The surface covered by this nanobody was a pocket lined by loops, together with a helical stretch along its rim, on the bacterial enzyme 2,5-dichloro-2,5-cyclohexadiene-1,4-diol dehydrogenase. All structures and binding outcomes here were predicted by a model, not measured.

Target sequence: MTAVHYEDMRNKVALVTGAASGIGEACARQFAAQGCRLLLMDRDEERLHGLSQALGAIAAPGSVTDEATVSAAVDSCLRHFGGLDYAVNSAGVAGAPAAIAETTLDAWQEVININLTGVFLCLKHQLRVMQAAGSGAIVNIASGAGVIATPHLSPYCASKHGVLGLTRTAAMELATGGVRINAVLPGSTQTPMLEASLQQGPQLEKMILASIPCGRMGSAEEIAAAALWLCSSQASYVNGHSLVVDGGTLCR

Starting nanobody: EVQLVESGGGLVQPGRSLTLSCAASGFAVSENIMGWYRQAPGKQRELVAAIFKDLTDYADSVKGRFTISRDNAKNSIYLQMNSLRPEDTALYYCARLLPVDPHGLLPVWGQGTQVTVSS

Predicted complex (target, then binder):
């Protein structure tokens, strides 16, 4: 992929959650390539430290479900870098499949707490700083599950629909304040998590490839490129948007 | 509106055969990954077989005994189950598998049809 340069991102401050792998990692690497100063959050402390050392970033290990951890990470951006310009909220889990009637409250809460409450907590503290500064851009990583039904993944589906609701609501609250909030809705993306799930069906990957209109999965780098564009000044009139990045899967 | 209606389940003796059918509406089975899943009591739902175009795939536990097929004119898929065993007892679901999520395929299920293998 040919590198895109955003001159105005140099020395800006970016915070990425879910940064230790997949889409979050790709976002962190692309922000670093633009000359951003970085704070990276993830529960996986070992992987997070490795990535942070490689990128010269501040590591903030912990869960997005812990408000004190989220608040401290945002405050650390202020303390070390003087502000916060961009955030990508990429932490999430899929949960175990079950019919709604068979889903335990604990299973429900686990997914809702990470995917929805965690995004809320991140928004709450990110917007506190960005609103005070009068500038900022936030991207929430959602899913096609945010706009279609996904039987047997009801907590995941509900959480991703809820993220789009939070995105639109935050965009309207901050509409005149210089802060933009958008979402990216990825399709099938080549990540370690997807590769592990495909090992149980040796032809499932081929079926996925044949079923996507463009004939291939997206890369984490392609999803991250969309997230960076939404953070950039090139997207200055884009606010409250749910940007589908799926090779044409949903539009057919 | 997308609908998947399974039929053909029932009580059958070990070693016998059964054919499940799934009629789809609201989309073309020929243009989608279709699959059969099963859920035995107390267990998680598992993919049994999948079909898309000329590609098929099977769980190891049923390979050689089960065959998935498609009839585009009837907008239907089938599961031919041979040499049935008591451990094949389960609720069987027809599914449309959607590649709309970064974590993989998201199944859209039918109502299910019960298969009971017992003397």
């Amino acid at each position: 992929m040919t590198a895109v340069h955003y001159e105005d991102m140099r020395n800006k401050v970016a915070l990425v959650t879910g940064a230790a792998s997949g889409i979050g990692e790709a976002c962190a690497r692309q922000f670093a390539a633009q000359g951003c100063r970085l704070l990276l959050m993830d529960r996986d402390e070992e992987r997070l430290h490795g990535l942070s050392q490689a990128l010269g970033a501040i590591a903030a290990p912990g869960s997005v479900t812990d408000e004190a951890t989220v608040s401290a990470a945002v405050d650390s951006c202020l303390r070390h870098f003087g502000g916060l310009d961009y955030a990508v909220n990429s932490a999430g889990v899929a949960g175990a499949p079950a019919a709604i009637a068979e889903t335990t409250l604990d299973a429900w809460q686990e997914v809702i707490n990470i995917n929805l409450t965690g995004v809320f907590l991140c928004l709450k503290h990110q917007l506190r700083v960005m609103q005070a500064a009068g500038s900022g851009a936030i991207v929430n990583i959602a899913s096609g599950a945010g706009v279609i039904a996904t039987p047997h993944l009801s907590p995941y589906c509900a959480s991703k629909h809820g993220v789009l609701g939070l995105t639109r609501t935050a965009a309207m609250e901050l509409a005149t304040g210089g802060v933009r909030i958008n979402a990216v809705l990825p399709g099938s993306t080549q990540t370690p998590m997807l590769e592990a799930s495909l090992q149980q069906g040796p032809q499932l990957e081929k079926m996925i490839l044949a079923s996507i209109p463009c004939g291939r999965m997206g890369s984490a780098e392609e999803i991250a490129a969309a997230a960076l564009w939404l953070c950039s000044s090139q997207a200055s009139y884009v606010n409250g948007h749910s940007l589908v990045v799926d090779g044409g899967t949903l539009c057919r | 509106e997308v609908q998947l209606v399974e039929s053909g389940g029932g009580l059958v003796q070990p070693g016998r055969s059964l054919t499940l059918s799934c009629a789809a509406s609201g989309f073309a089975v020929s243009e989608n990954i279709m699959g059969w899943y099963r859920q035995a009591p107390g267990k998680q739902r598992e993919l049994v077989a999948a079909i898309f175009k000329d590609l098929t795939d099977y769980a190891d536990s049923v390979k050689g005994r089960f065959t998935i097929s498609r009839d585009n004119a009837k907008n239907s898929i089938y599961l031919q189950m041979n040499s049935l065993r008591p451990e094949d007892t389960a609720l069987y679901y027809c599914a449309r598998l959607l590649p709309v999520d970064p974590h993989g395929l998201l199944p859209v299920w039918g109502q299910g049809t019960q298969v009971t293998v017992s003397s």

Numbering runs sequentially along each chain, without an antibody scheme. Mutations were always in the binder, and each variant was compared with the parent sequence, meaning the best design up to that point.

## P102D

P102D, in CDR3, ranked far better than the start and became the parent sequence. The starting nanobody could not be placed reliably, whereas D102 rested against target I23 and made a backbone hydrogen bond to target T191. Replacing proline restores a backbone NH and relaxes the loop, which may have let CDR3 settle.

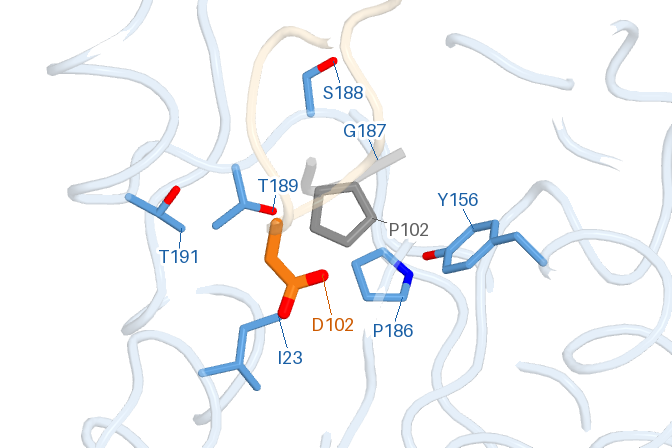
P102D near target I23, T189 and T191, with the old side chain gray, the new one orange and target residues blue. These views use one predicted model apiece and draw its polar contacts as dashes; a bond that most other predictions lack is treated as absent in the text.

## D101R

D101R ranked far worse and was discarded. In CDR3, D101 had hydrogen-bonded to target S143 and Y156 and paired its backbone with that of target T189. With arginine, no reliable binding mode remained, suggesting that this polar site could not accommodate a long, positive side chain.

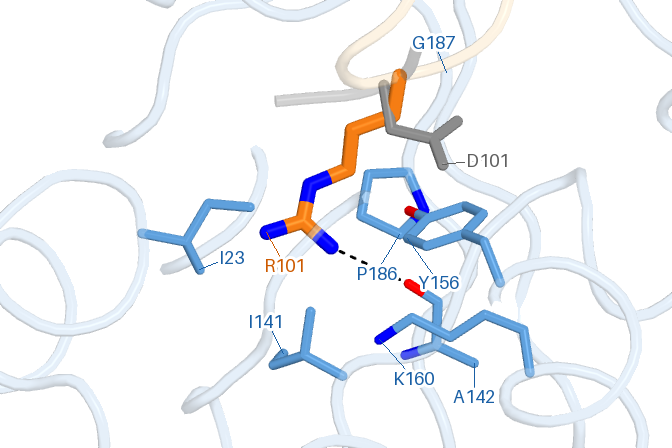
D101R among target A142, Y156, K160 and P186.

## D101T

The D101T variant ranked worse, so aspartate stayed. Threonine kept the bond to target S143 and gained one to the backbone of target P186, but lost the links to target Y156 and T189. Its short, branched side chain probably fitted the original network less well.

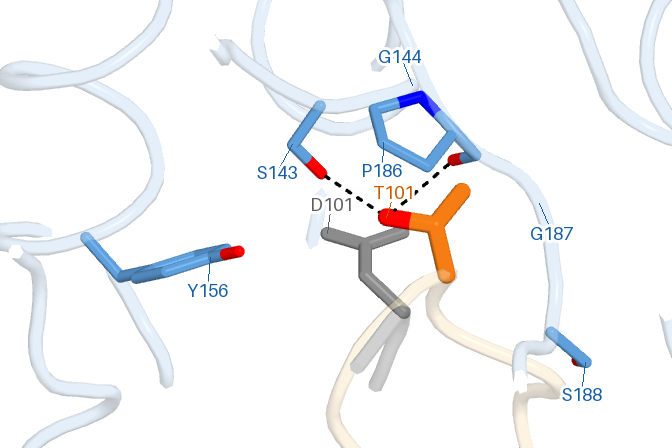
D101T beside target S143, Y156 and P186.

## L106A

With L106A, the design ranked worse and leucine was retained. This CDR3 residue had leaned on target P97, while alanine met target T150 instead, and binder V100 lost target L153. Leucine's bulk may have helped hold the loop in place.

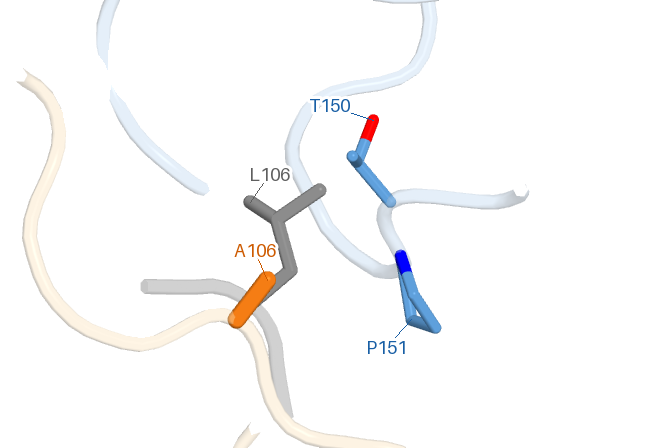
L106A near target T150 and P151, with the old binder overlaid on the new pose.

## P99V

P99V ranked far better and was carried forward. The CDR3 proline had only grazed target S188 and I208; valine packed against both and reached target L194. Better filling of this largely hydrophobic patch likely outweighed the backbone hydrogen bonds lost at binder D102 and L105.

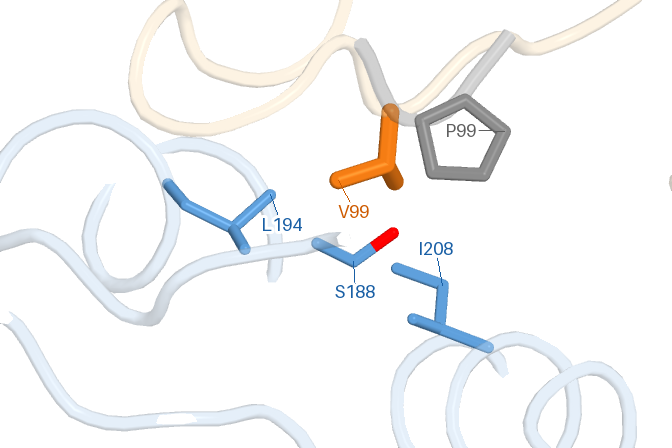
P99V with target S188, L194 and I208.

## G26D + D102S + L105K

Together, G26D + D102S + L105K ranked far worse and were dropped. In CDR1, position 26 lost a glancing contact with target P151. Serine at 102 exchanged packing on target I23 and T189 for a hydrogen bond to the latter's backbone, and position 105 moved from target S197 to I208. The whole pose shifted, and no single mutation could be blamed.

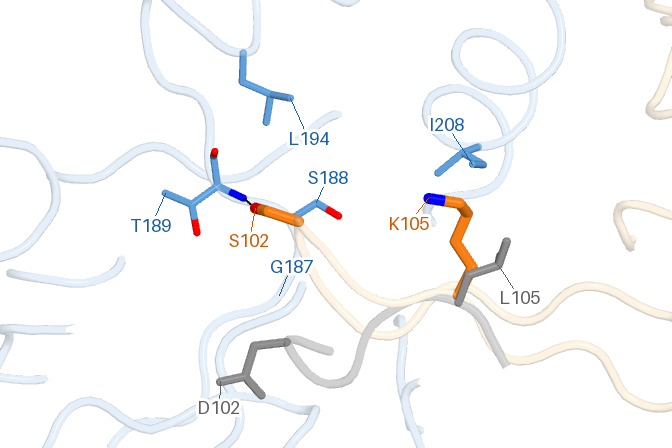
D102S and L105K near target T189, L194 and I208, with the old binder overlaid on the new pose.

## D57Q + H103Y + P107A

D57Q + H103Y + P107A ranked better, and all three entered the parent sequence. In CDR2, glutamine preserved a hydrogen bond to the backbone of target Q203 and added one to that of target L204. In CDR3, tyrosine kept histidine's packing on target V93, A94 and Y156 while bonding to the backbone of target G92. Position 107 only brushed target P97, before and after. Either new bond could have helped, but the contributions were not separated.

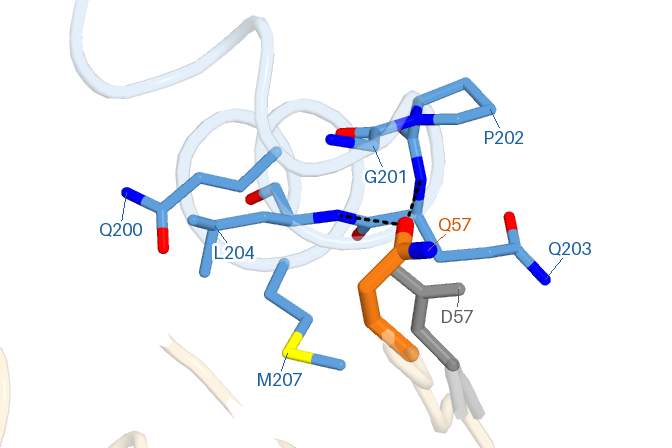
D57Q alongside target G201, Q203 and L204.

## Y58I

Y58I ranked about the same and was not adopted. Neither side chain at this CDR2 position touched the target consistently, which fits the lack of effect.

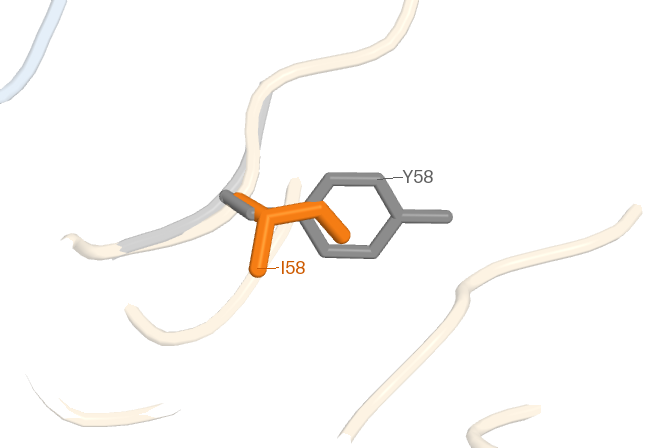
Y58I, with no target residue close enough to draw.

## D54E

D54E left the ranking essentially unchanged, and D54 stayed. Lengthening this CDR2 side chain preserved its charge, and it still had no lasting target contact.

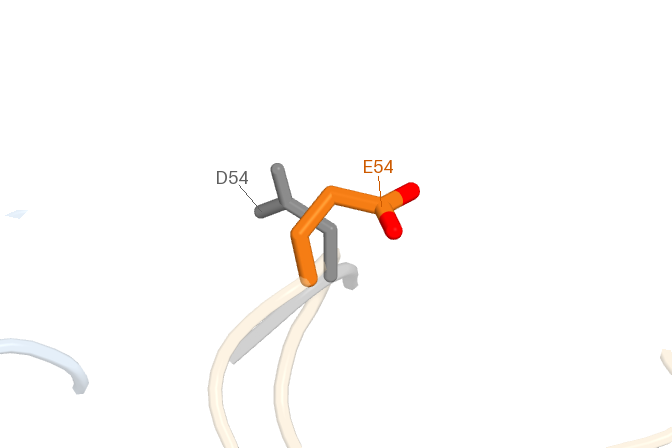
D54E, with no target residue within drawing range.

## Q57Y + Y103L + G104K

The combination Q57Y + Y103L + G104K ranked far worse and was set aside. Y57 still touched target Q203 but lacked glutamine's bonds to the target backbone. L103 gave up target G92, although it kept the other packing partners and paired its backbone with target L194. K104, like glycine, only skimmed the surface around target L194. The lost hydrogen bonds were plausible causes, but this variant alone could not distinguish them.

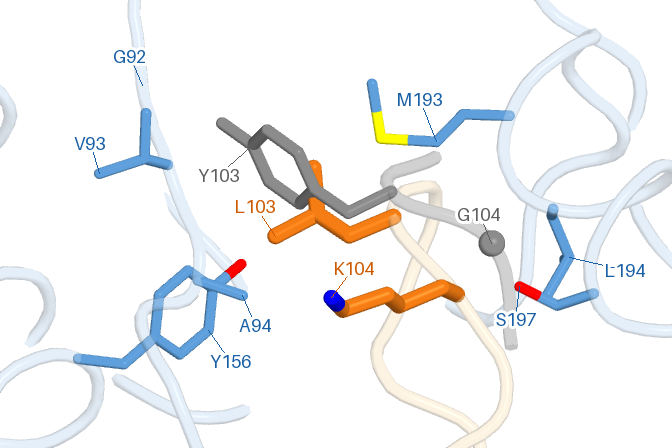
Y103L and G104K near target G92, Y156, M193 and L194.

## V29I

V29I ranked level with the parent sequence, which was kept. This CDR1 position had no stable target contact with either residue, so the extra carbon apparently had nothing to engage.

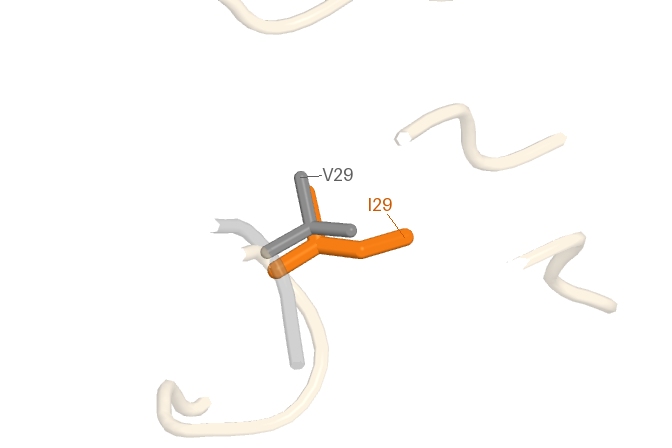
V29I, with no target residue near enough to appear.

## A50L

A50L made little difference to the ranking and was not retained. In CDR2, alanine already touched target M207, and leucine added target L204. Other contacts formed too, while binder R96 stopped packing on target H152. The additions brought no clear gain in predicted binding.

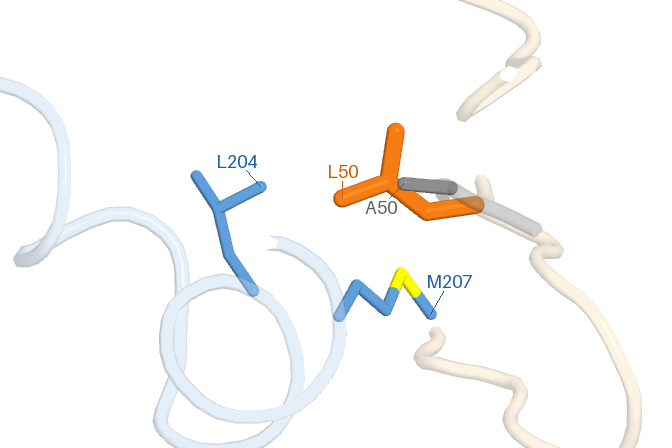
A50L next to target L204 and M207.

## Q57Y

On its own, Q57Y ranked far worse, so glutamine remained. Tyrosine again lay against target Q203, losing the contact with target G201 and the hydrogen bonds to the backbone of target Q203 and L204. A flexible amide probably suited this exposed backbone better than a bulky ring. Q57Y was thus sufficient for a drop like that of the earlier triple, though this did not show Y103L or G104K to be harmless.

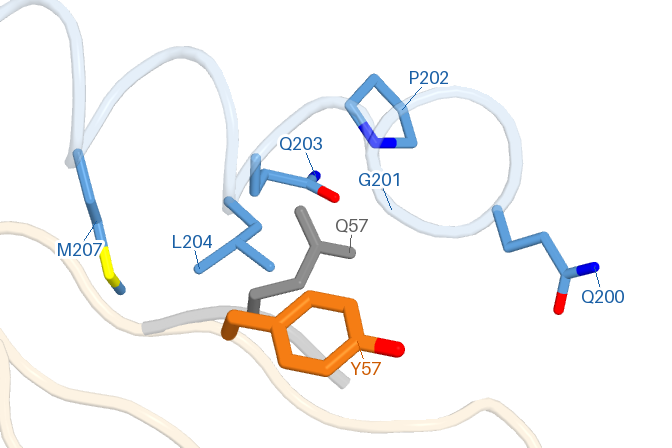
Q57Y beside target G201, Q203 and L204.

## Q57D + D102P + Y103H

Restoring starting residues with Q57D + D102P + Y103H gave a variant that ranked far worse and was rejected. Each position lost a hydrogen bond to the target backbone: 57 to L204, 102 to I23 and 103 to G92. Binder D101 also lost its bonds to target S143 and Y156. Proline may have distorted the loop, consistent with the earlier P102D result, but its share was not isolated here.

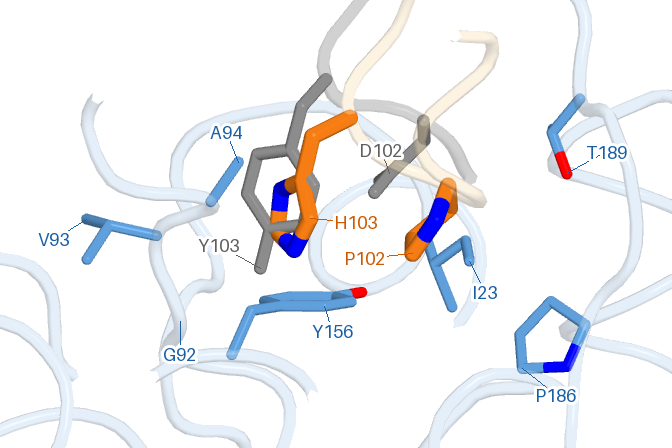
Y103H and D102P among target I23, G92, Y156 and T189.

## R96L + V99Y + V108L

R96L + V99Y + V108L, all in CDR3, ranked worse and went no further. L96 still packed on target H152 but could not reproduce arginine's hydrogen bonds to that residue and the backbone of target P151. Y99 kept valine's partners, added target S188 and M217, and bonded to the backbone of target T189. L108 held target P97 but traded target H152 for A98. Losses around target H152 may have outweighed the gains, or tyrosine may have crowded its site.

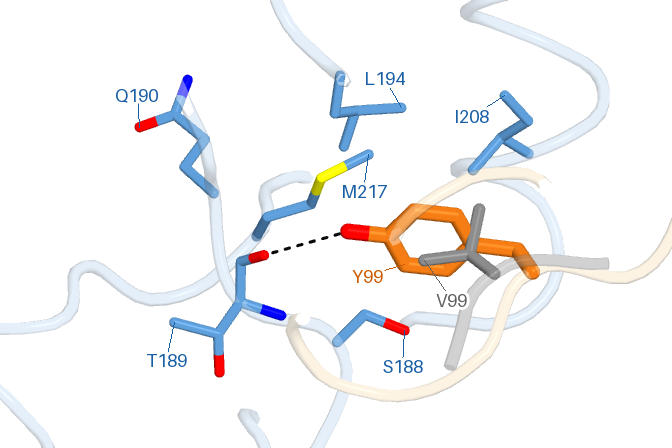
V99Y with target T189, L194, I208 and M217.

## D101N

D101N ranked on a par with the parent sequence and did not replace it. Asparagine preserved the bonds to target S143, Y156 and T189 and added one to the backbone of target A142. Elsewhere, binder Q57 lost its bond to target L204. Considered with arginine and threonine, this suggested that shape and hydrogen bonding mattered more at 101 than negative charge.

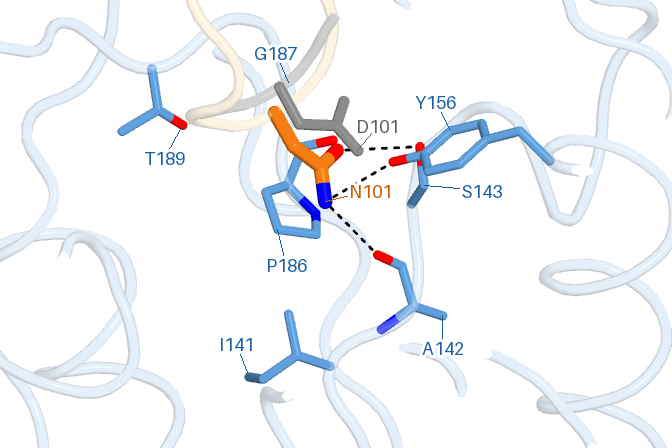
D101N among target A142, S143, Y156 and T189.

## What the predictions favored

The best design carried D57Q + P99V + P102D + H103Y + P107A. It ranked far better than the start and had a confidently predicted interface.

Final nanobody: EVQLVESGGGLVQPGRSLTLSCAASGFAVSENIMGWYRQAPGKQRELVAAIFKDLTQYADSVKGRFTISRDNAKNSIYLQMNSLRPEDTALYYCARLLVVDDYGLLAVWGQGTQVTVSS

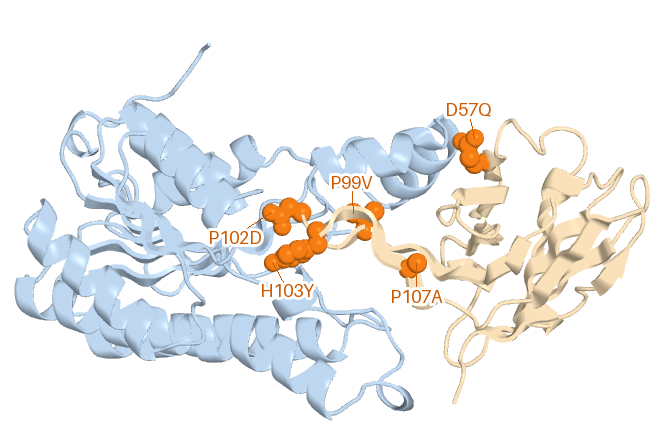
The whole final complex, with the target pale blue, the binder pale orange and side chains that differ from the start as orange spheres.

CDR3 carried most of the modelled interface. The clearest gains came from replacing its prolines with valine at 99, against target L194 and I208, and aspartate at 102, beside target I23. At 101, the predictions favored aspartate or asparagine bridging target S143 and Y156, and at 106 they preferred leucine to alanine for covering target P97. Binder Y103 and R96 both combined packing with hydrogen bonding, although their support came only from combined mutations.

On the helical rim, the predictions favored glutamine at binder position 57, bonding to the backbone around target Q203. Hydrophobic binder residues I33, A50, F52 and L55 surrounded target M207, though only position 50 was varied. The substitutions at binder positions 29, 50, 54 and 58 offered little. For predicted binding, the choices to avoid were proline at 99 or 102, arginine or threonine at 101, alanine at 106 and tyrosine at 57.